The starting design is an antibody Fv against a conserved phage C-terminal domain-containing protein from Edwardsiella. Every structure here is model-generated, and effects on binding are predicted from those interfaces rather than measured.

Target: MAEQVSILIDHLNQNIATLADKLGKPKPLGFRKGTSAAKQVAARLREGFTVEDCLLVMDYLSEMWGADPEMREYLCPTTIFRASKFDERVVKATNWANAGRPSRCGNSWNRGSASPFGASTGPHWNSPEGWESTL

Starting design: VH: QVQLVQSGAEVKKPGASVKVSCKASGYTFTDYLISWVRQAPGQGLEWMGWIDPDDGSTNYAQKLQGRVTMTTDTSTSTAYMELRSLRSDDTAVYYCARGRHRRFSALELWGRGTLVTVSS VL: DIQMTQSPSSVSASVGDRVTITCRASQGIGLYLAWYQQKPGKAPKLLIYAASSLQSGVPSRFSGSGSGTDFTLTISSLQPEDFATYYCQQYYSVHWTFGGGTKVEIK

In silico complex, binder last:
């Protein structure tokens, strides 16, 4: 349980970093693992939602809300994992993934371009060569 | 008990079709995707596609598009995989497998496999 | 389609050895990576899902790590029942793919 919550918080922080990079903005500090925010994630897992459900919702909302300046501030654990909304979000995220993880263009889905969220890092950020080449 | 029971081995000639069945028991059939995975002798695993028994939607591996049809019969809790225009390199063990839950997930429950041999 | 490359293709090891198997995806797949064990004549068995989550009933000597493109399955102390072939599999995209397999053999 605690390990899965930690992994999920790290995943959200990675998506937020990806969004900041996409927007040309400095990377934010990210969410801490030992807060009330982590309790929301743990609660969804105790209710029987899976790690995959959580990953999909975070990826889906990162794409959908990240494209909107007013909505991107809601990319936080307490909002994403809100109990009253989470089941519906899992369904929508699943449908989005089945459609090929399309990117968001304006207020519509672009099936010609895949979302970068959820893929994590490319070799550039995960490899010694990648890290050293950016220095 | 939760299980997937597959139909028996088949021998086919090139150009024929084969239809393998996979009967589910011990769980709510329409709540889970069913994937089909094959393995040629001495080779690795190859994902063929999945079917959602709830609405009949499918997704097939690109290599098999046009040759494969996956269906279900919810009244008997049975999934089917039909492969047409068989070739000798379709000789393999064909598995059905169910995910950990109804959505995108790793494959936790597997049938024992059905050997399909294609020879002239 | 996303190609999954496993290495090594085989490893010869003794009981008690630490065994490490790697899997590389041709593009980022996040944490959507599973590991399976297969013994001759048997169906595959799920070991790890979501890159590092241990499936119920799987011994704790199995562990998974990695994200994005590079993933590792580790067996901390190899047991006689662990001699098998291991496969990674991505379920990130709409078309799922397996790695080529790694056979763990008795030295």
């Amino acid at each position: 349980m605690a390990e899965q919550v930690s992994i999920l918080i790290d995943h959200l922080n990675q998506n937020i970093a990806t969004l900041a990079d996409k927007l040309g903005k400095p990377k934010p500090l990210g969410f801490r693992k030992g807060t009330s925010a982590a309790k929301q994630v743990a609660a969804r897992l105790r209710e029987g939602f899976t790690v995959e459900d959580c990953l999909l919702v975070m990826d889906y909302l990162s794409e959908m809300w990240g494209a909107d300046p007013e909505m991107r501030e809601y990319l936080c654990p307490t909002t994403i994992f809100r109990a009253s909304k989470f089941d519906e979000r899992v369904v929508k995220a699943t449908n989005w993934a089945n459609a090929g993880r399309p990117s968001r263009c304006g207020n519509s889905w672009n099936r010609g371009s895949a979302s970068p969220f959820g893929a994590s890092t490319g070799p550039h950020w995960n490899s010694p060569e990648g890290w050293e080449s950016t220095l | 008990q939760v299980q997937l029971v597959q139909s028996g081995a088949e021998v086919k000639k090139p150009g024929a079709s084969v239809k393998v069945s996979c009967k589910a028991s011990g769980y709510t059939f329409t709540d889970y995707l069913i994937s089909w995975v094959r393995q040629a002798p001495g080779q690795g695993l190859e994902w063929m596609g999945w079917i959602d028994p709830d609405d009949g939607s499918t997704n097939y591996a690109q290599k098999l598009q046009g040759r494969v049809t996956m269906t279900t019969d919810t009244s008997t809790s049975t999934a089917y995989m039909e492969l047409r225009s068989l070739r000798s390199d379709d000789t393999a063990v064909y598995y059905c497998a169910r995910g950990r839950h109804r959505r995108f997930s790793a494959l936790e429950l597997w049938g024992r496999g059905t050997l399909v041999t294609v020879s002239s | 389609d996303i190609q999954m490359t496993q290495s090594p293709s085989s490893v010869s090891a003794s009981v008690g050895d630490r065994v490490t198997i790697t899997c590389r995806a041709s593009q980022g797949i996040g944490l959507y990576l599973a590991w399976y064990q297969q013994k001759p004549g048997k169906a595959p068995k799920l070991l790890i899902y979501a890159a590092s989550s241990l499936q119920s009933g799987v011994p704790s000597r199995f562990s998974g790590s990695g994200s994005g493109t590079d993933f590792t399955l580790t067996i901390s102390s190899l047991q006689p029942e662990d001699f098998a072939t291991y496969y990674c599999q991505q379920y990130y995209s709409v078309h799922w793919t397996f790695g080529g397999g790694t056979k763990v053999e008795i030295k």

Numbering is sequential along each chain. H: and L: mark the antibody's heavy and light chains; target residues have no prefix.

The Fv sits mainly on helices. From CDR-H3, H:R100 and H:R103 form salt bridges with E52 and D53, while H:H101 rests on T50. L:L31 and L:Y32 cover L55, L:Y91 hydrogen bonds to E52, and H:W50 and L:V94 meet N98. L:G30 and L:Y92 reach the loops carrying R101, G118 and A119.

## Mutant 1

Besides its salt bridge with D53, H:R103 packs against V90 and T94. What does H:R103->Y do?

Result: Predicted affinity is higher, and this becomes the running best. Tyrosine lies against T94 and N98, where a ring may fit well enough to outweigh the salt bridge. Elsewhere, L:L31 gains I7 and L:Y32 packs against E52, while H:W50 leaves N98 and L:Y32 loses hydrogen bonds to D59 and R101.

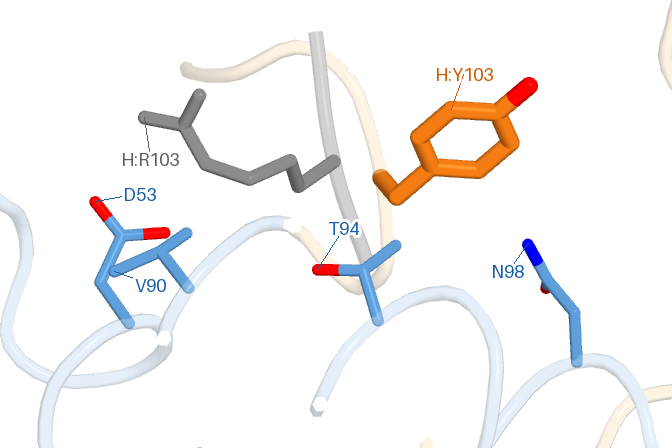
H:R103->Y beside D53, V90, T94 and N98, with the old side chain gray, the new one orange and target residues blue. Here and below, any dashes link polar atoms that lie close in one sampled model; the text follows the consensus of the predictions, so the two can differ.

## Mutant 2

Neither H:Y32 in CDR-H1 nor H:D54 in CDR-H2 steadily touches the target. Do H:Y32->S and H:D54->K matter?

Result: The pair comes out ahead in the prediction, and both changes are kept. Neither new residue makes steady contact, so the contacts cannot explain the gain or assign credit.

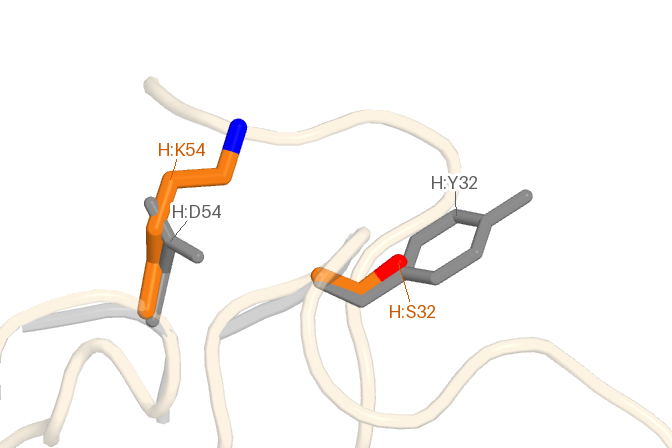
H:Y32->S and H:D54->K, with no target residue close enough to draw.

## Mutant 3

L:Y32 in CDR-L1 packs against L55, L56 and R101 and hydrogen bonds to the L56 backbone. What follows when L:Y32->F removes its hydroxyl?

Result: Predicted affinity increases, and the change joins the running best. Phenylalanine gives up the hydrogen bond and R101 but packs against E52, L55 and L56. This leucine-rich patch probably suits a purely nonpolar ring.

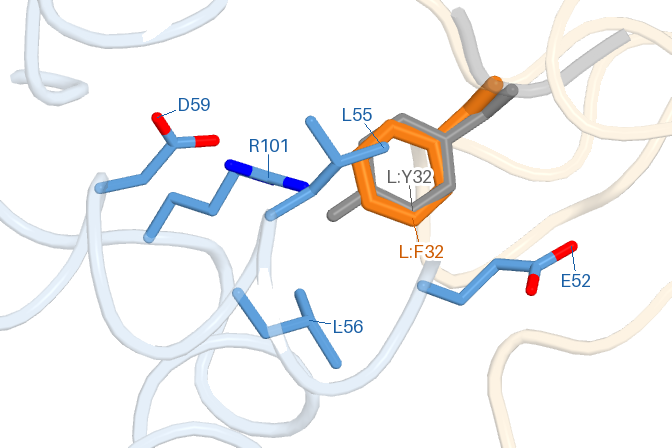
L:Y32->F with E52, L55, L56, D59 and R101.

## Mutant 4

L:F32 now covers E52, L55 and L56. How does the smaller side chain of L:F32->T fare?

Result: Predicted affinity is far lower, so phenylalanine stays. Threonine makes no steady contact, although L:L31 picks up I7. It is probably too short and polar to cover the leucines.

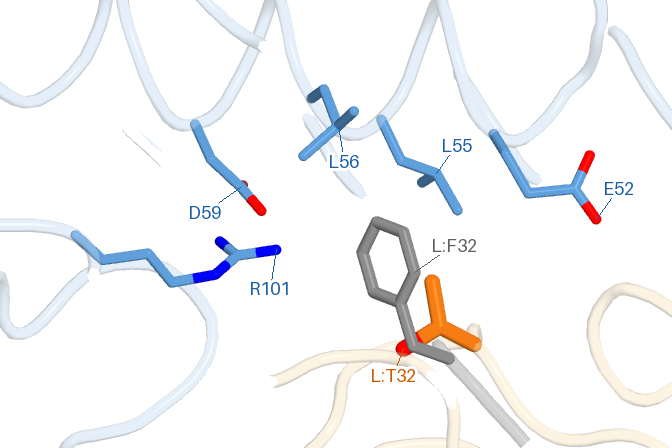
L:F32->T with E52, L55, L56, D59 and R101.

## Mutant 5

L:G28 in CDR-L1 grazes A119, while L:Y91 in CDR-L3 both packs against and hydrogen bonds to E52. What do L:G28->A and L:Y91->W do together?

Result: The pair is computed to be strongly unfavorable and is dropped. Alanine has no steady contact, and tryptophan touches E52 without the hydrogen bond. The pose shifts, loosening L:F32 from E52, L:A50 from V51 and L:S53 from Q4. New contacts, including an H:R100 salt bridge to E52, apparently cannot compensate. Losing the hydroxyl may matter, but neither change is isolated.

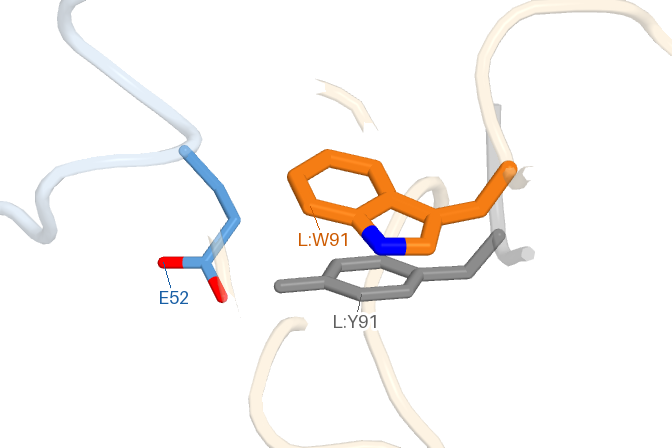
L:Y91->W beside E52.

## Mutant 6

In the running best, H:R100 only brushes T50. What is the effect of H:R100->S?

Result: Predicted affinity is about the same, and arginine is retained. Serine also brushes T50, while H:H101 loses its packing there. The arginine seems to contribute little in this pose.

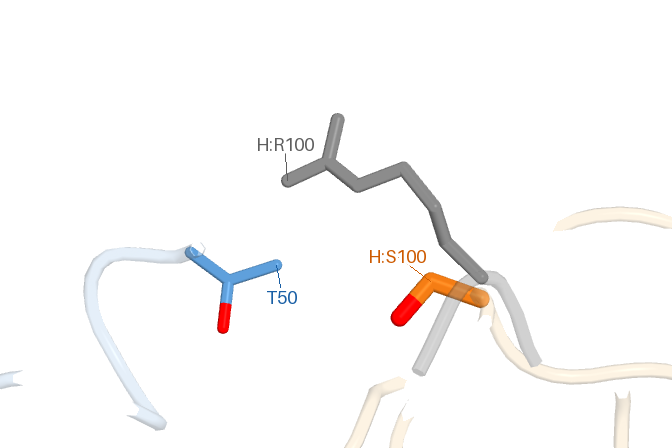
H:R100->S beside T50.

## Mutant 7

H:F104 in CDR-H3 now lies against L56, A97 and N98. What does the larger ring of H:F104->W do?

Result: The prediction is essentially level, and the running best stands. Tryptophan keeps L56 and A97 but loses N98. H:R100 gains a salt bridge to E52 and L:Y92 a backbone hydrogen bond to R101, for no net benefit.

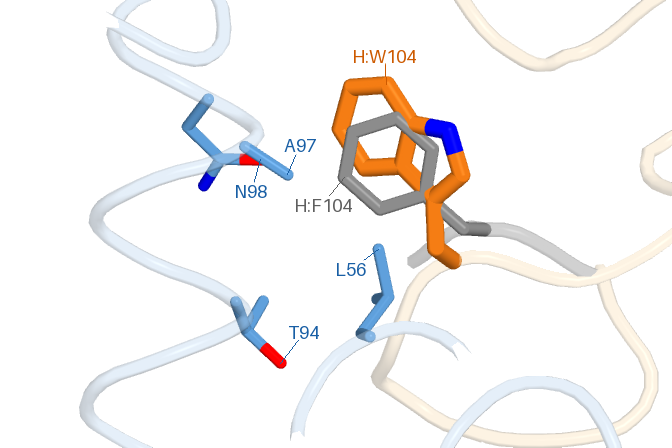
H:F104->W with L56, T94, A97 and N98.

## Mutant 8

H:R100 skims T50, and L:V94 in CDR-L3 packs against N98. How do H:R100->L and L:V94->D fare?

Result: Predicted affinity decreases, and neither is kept. The pose shifts; leucine still skims T50, but aspartate has no steady contact. Since serine was tolerated at H:100, the likelier cause is replacing valine's nonpolar packing with a charge.

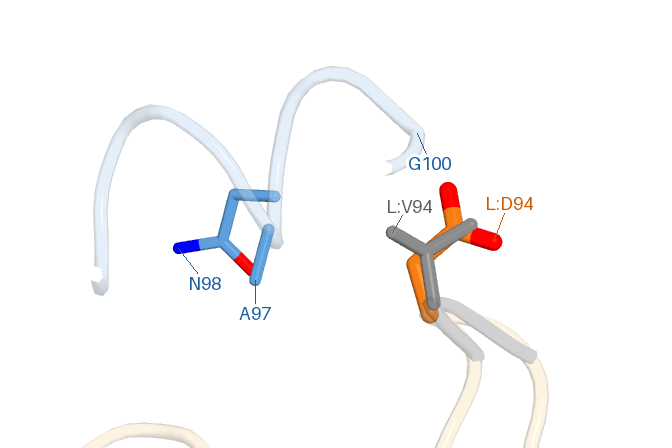
L:V94->D with A97, N98 and G100.

## Mutant 9

The framework residue L:Y49 hydrogen bonds to Q4, and L:A50 in CDR-L2 sits against V51. What happens with L:Y49->K and L:A50->L?

Result: This mutant comes out behind in the prediction and is discarded. Leucine packs against V51 and E52, but lysine only grazes E52. Both L:49 and L:S53 lose their hydrogen bonds to Q4, which may outweigh the added packing.

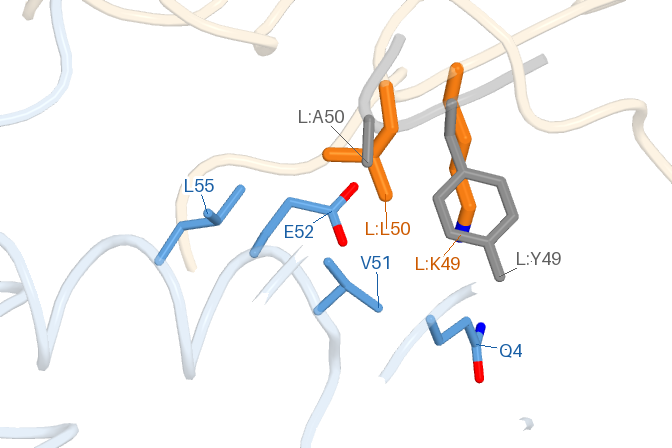
L:A50->L and L:Y49->K with Q4, V51, E52 and L55.

## Mutant 10

H:F104 spans L56, A97 and N98. What if H:F104->I replaces the ring with a branched side chain?

Result: Predicted affinity hardly moves, so phenylalanine remains. Isoleucine touches only L56, but H:W50 regains N98 and H:Y103 adds V90 and V91. The neighbors may make up the difference.

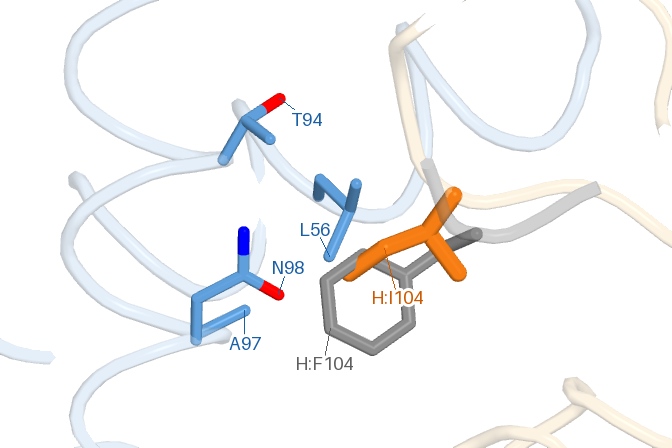
H:F104->I with L56, T94, A97 and N98.

## Mutant 11

H:F104 contacts L56, A97 and N98, while L:Y92 in CDR-L3 rests on R101 and A119. What do H:F104->V and L:Y92->E do?

Result: The pair falls far behind in the prediction and is rejected. No reliable binding arrangement emerges, so contacts cannot explain the drop. Removing both rings may cost too much packing, even with a negative charge offered to R101.

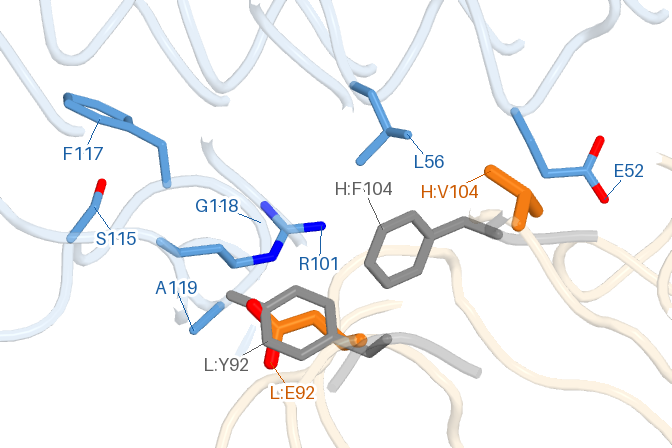
L:Y92->E and H:F104->V with E52, L56, R101, S115, F117, G118 and A119.

## Mutant 12

L:G28 makes only glancing contact with A119. How does L:G28->R affect the design?

Result: Predicted affinity is about unchanged, and glycine stays. The pose shifts and L:Y92 leaves A119. Arginine finds no steady partner, suggesting a peripheral position with room to spare.

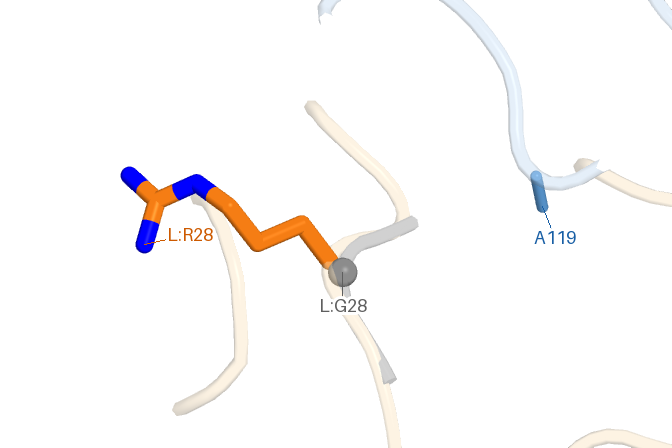
L:G28->R near A119.

## Mutant 13

H:A106 in CDR-H3 lies just within reach of E52. What does the added bulk of H:A106->L do?

Result: It is computed to be highly unfavorable and is not kept. Leucine still only grazes E52, while H:H101 loses T50 and H:F104 loses A97. The larger side chain may disturb how the loop sits.

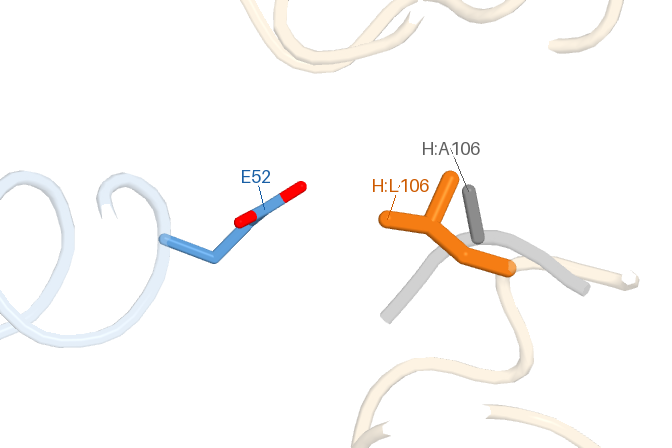
H:A106->L beside E52.

## Mutant 14

L:G30 in CDR-L1 forms a backbone-to-backbone hydrogen bond with G118. What follows from L:G30->L?

Result: Predicted affinity is lower, so the running best holds. Leucine reaches H11, but the pose shifts and the G118 bond disappears, as do the contacts of L:A50 with V51 and L:Y92 with A119. Glycine probably permits the close backbone approach.

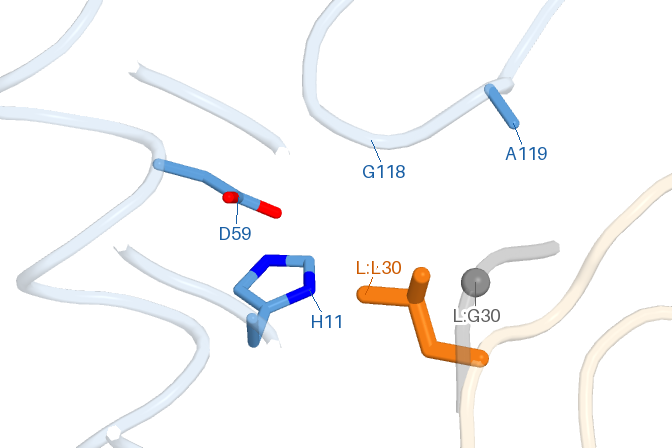
L:G30->L with H11, D59, G118 and A119.

## Mutant 15

L:Y49 hydrogen bonds to Q4, and L:Y92 packs against R101 and A119. How do L:Y49->F and L:Y92->V fare?

Result: Predicted affinity decreases, and both tyrosines stay. Phenylalanine lacks the hydroxyl for Q4 and only brushes E52; valine keeps A119 but not R101. Either loss could be responsible, despite a new backbone hydrogen bond between L:G28 and S120.

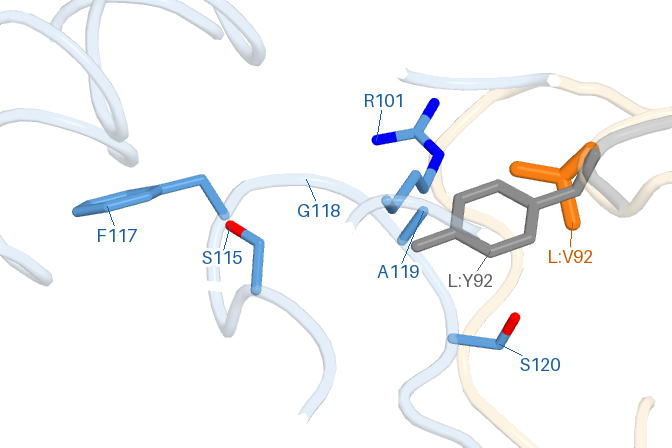
L:Y92->V with R101, S115, F117, G118, A119 and S120.

## Mutant 16

H:R100 grazes T50, while L:Y91 holds E52 through packing and a hydrogen bond. What do H:R100->Y and L:Y91->P do?

Result: Predicted affinity is much lower, and the pair is dropped. The new tyrosine merely grazes T50, proline has no steady contact, and L:Y92 leaves A119 as the pose shifts. As in mutant 5, losing the hydrogen bond to E52 is a plausible cause, and proline may also reshape CDR-L3.

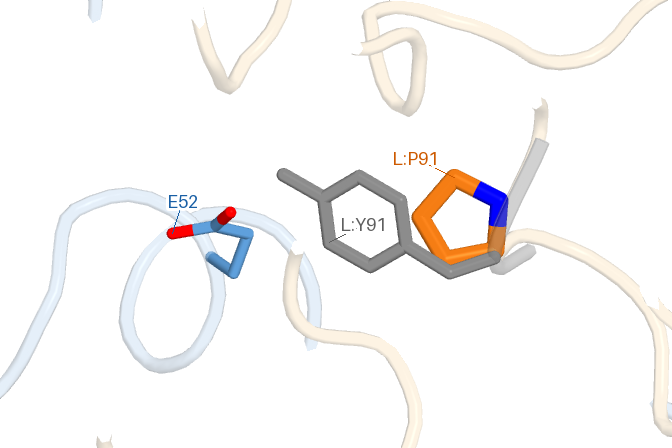
L:Y91->P beside E52.

## Mutant 17

H:F104 packs against L56, A97 and N98, and the L:G30 backbone bonds to G118. What happens with H:F104->Y and L:G30->P?

Result: The pair comes out behind in the prediction and is set aside. In a shifted pose, tyrosine packs against L56, T94 and A97 and hydrogen bonds to A97 and N98, while L:Y92 gains a backbone bond to R101. Proline touches H11 but loses G118. Mutant 14 makes that loss the likelier cause; the tyrosine's own effect is unresolved.

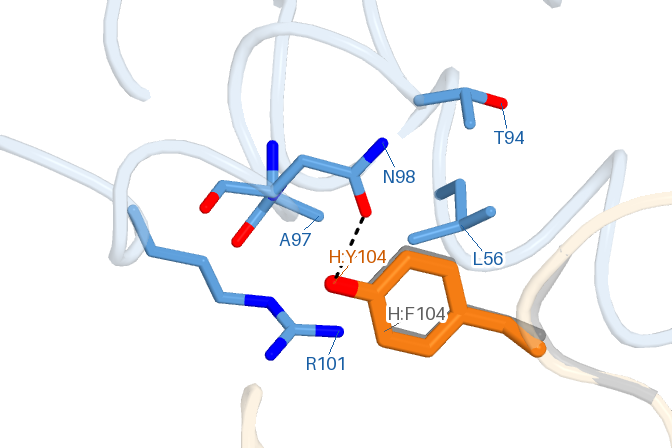
H:F104->Y with L56, T94, A97, N98 and R101, the old binder laid onto the new pose.

## What the target wants

Mutant 3 is the overall best, carrying H:R103->Y, H:Y32->S, H:D54->K and L:Y32->F. Its predicted affinity is far higher than the starting design's, and its interface is modelled with confidence.

Final design: VH: QVQLVQSGAEVKKPGASVKVSCKASGYTFTDSLISWVRQAPGQGLEWMGWIDPKDGSTNYAQKLQGRVTMTTDTSTSTAYMELRSLRSDDTAVYYCARGRHRYFSALELWGRGTLVTVSS VL: DIQMTQSPSSVSASVGDRVTITCRASQGIGLFLAWYQQKPGKAPKLLIYAASSLQSGVPSRFSGSGSGTDFTLTISSLQPEDFATYYCQQYYSVHWTFGGGTKVEIK

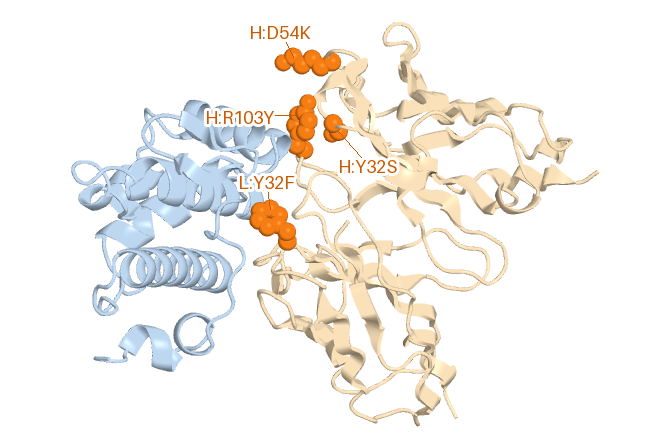
The final complex, with the target pale blue, the binder pale orange and side chains that differ from the start as orange spheres.

The predictions favor rings against the target's helices: phenylalanine at L:32 over L55 and L56, and tyrosine at H:103 over T94 and N98. H:104 accepts phenylalanine, tryptophan or isoleucine against L56. They also favor glycine at L:30 for the backbone bond to G118, and small alanine at H:106.

Evidence from paired changes is less certain, but supports tyrosines at L:91 for E52, L:49 for Q4 and L:92 for R101 and A119, plus valine at L:94 for N98. Serine at H:32 with lysine at H:54 is favored for reasons the contacts leave open, while H:100 and L:28 show some tolerance.

The predictions argue against a small polar residue at L:32, added bulk at L:30 or H:106, and probably acidic residues at L:92 or L:94.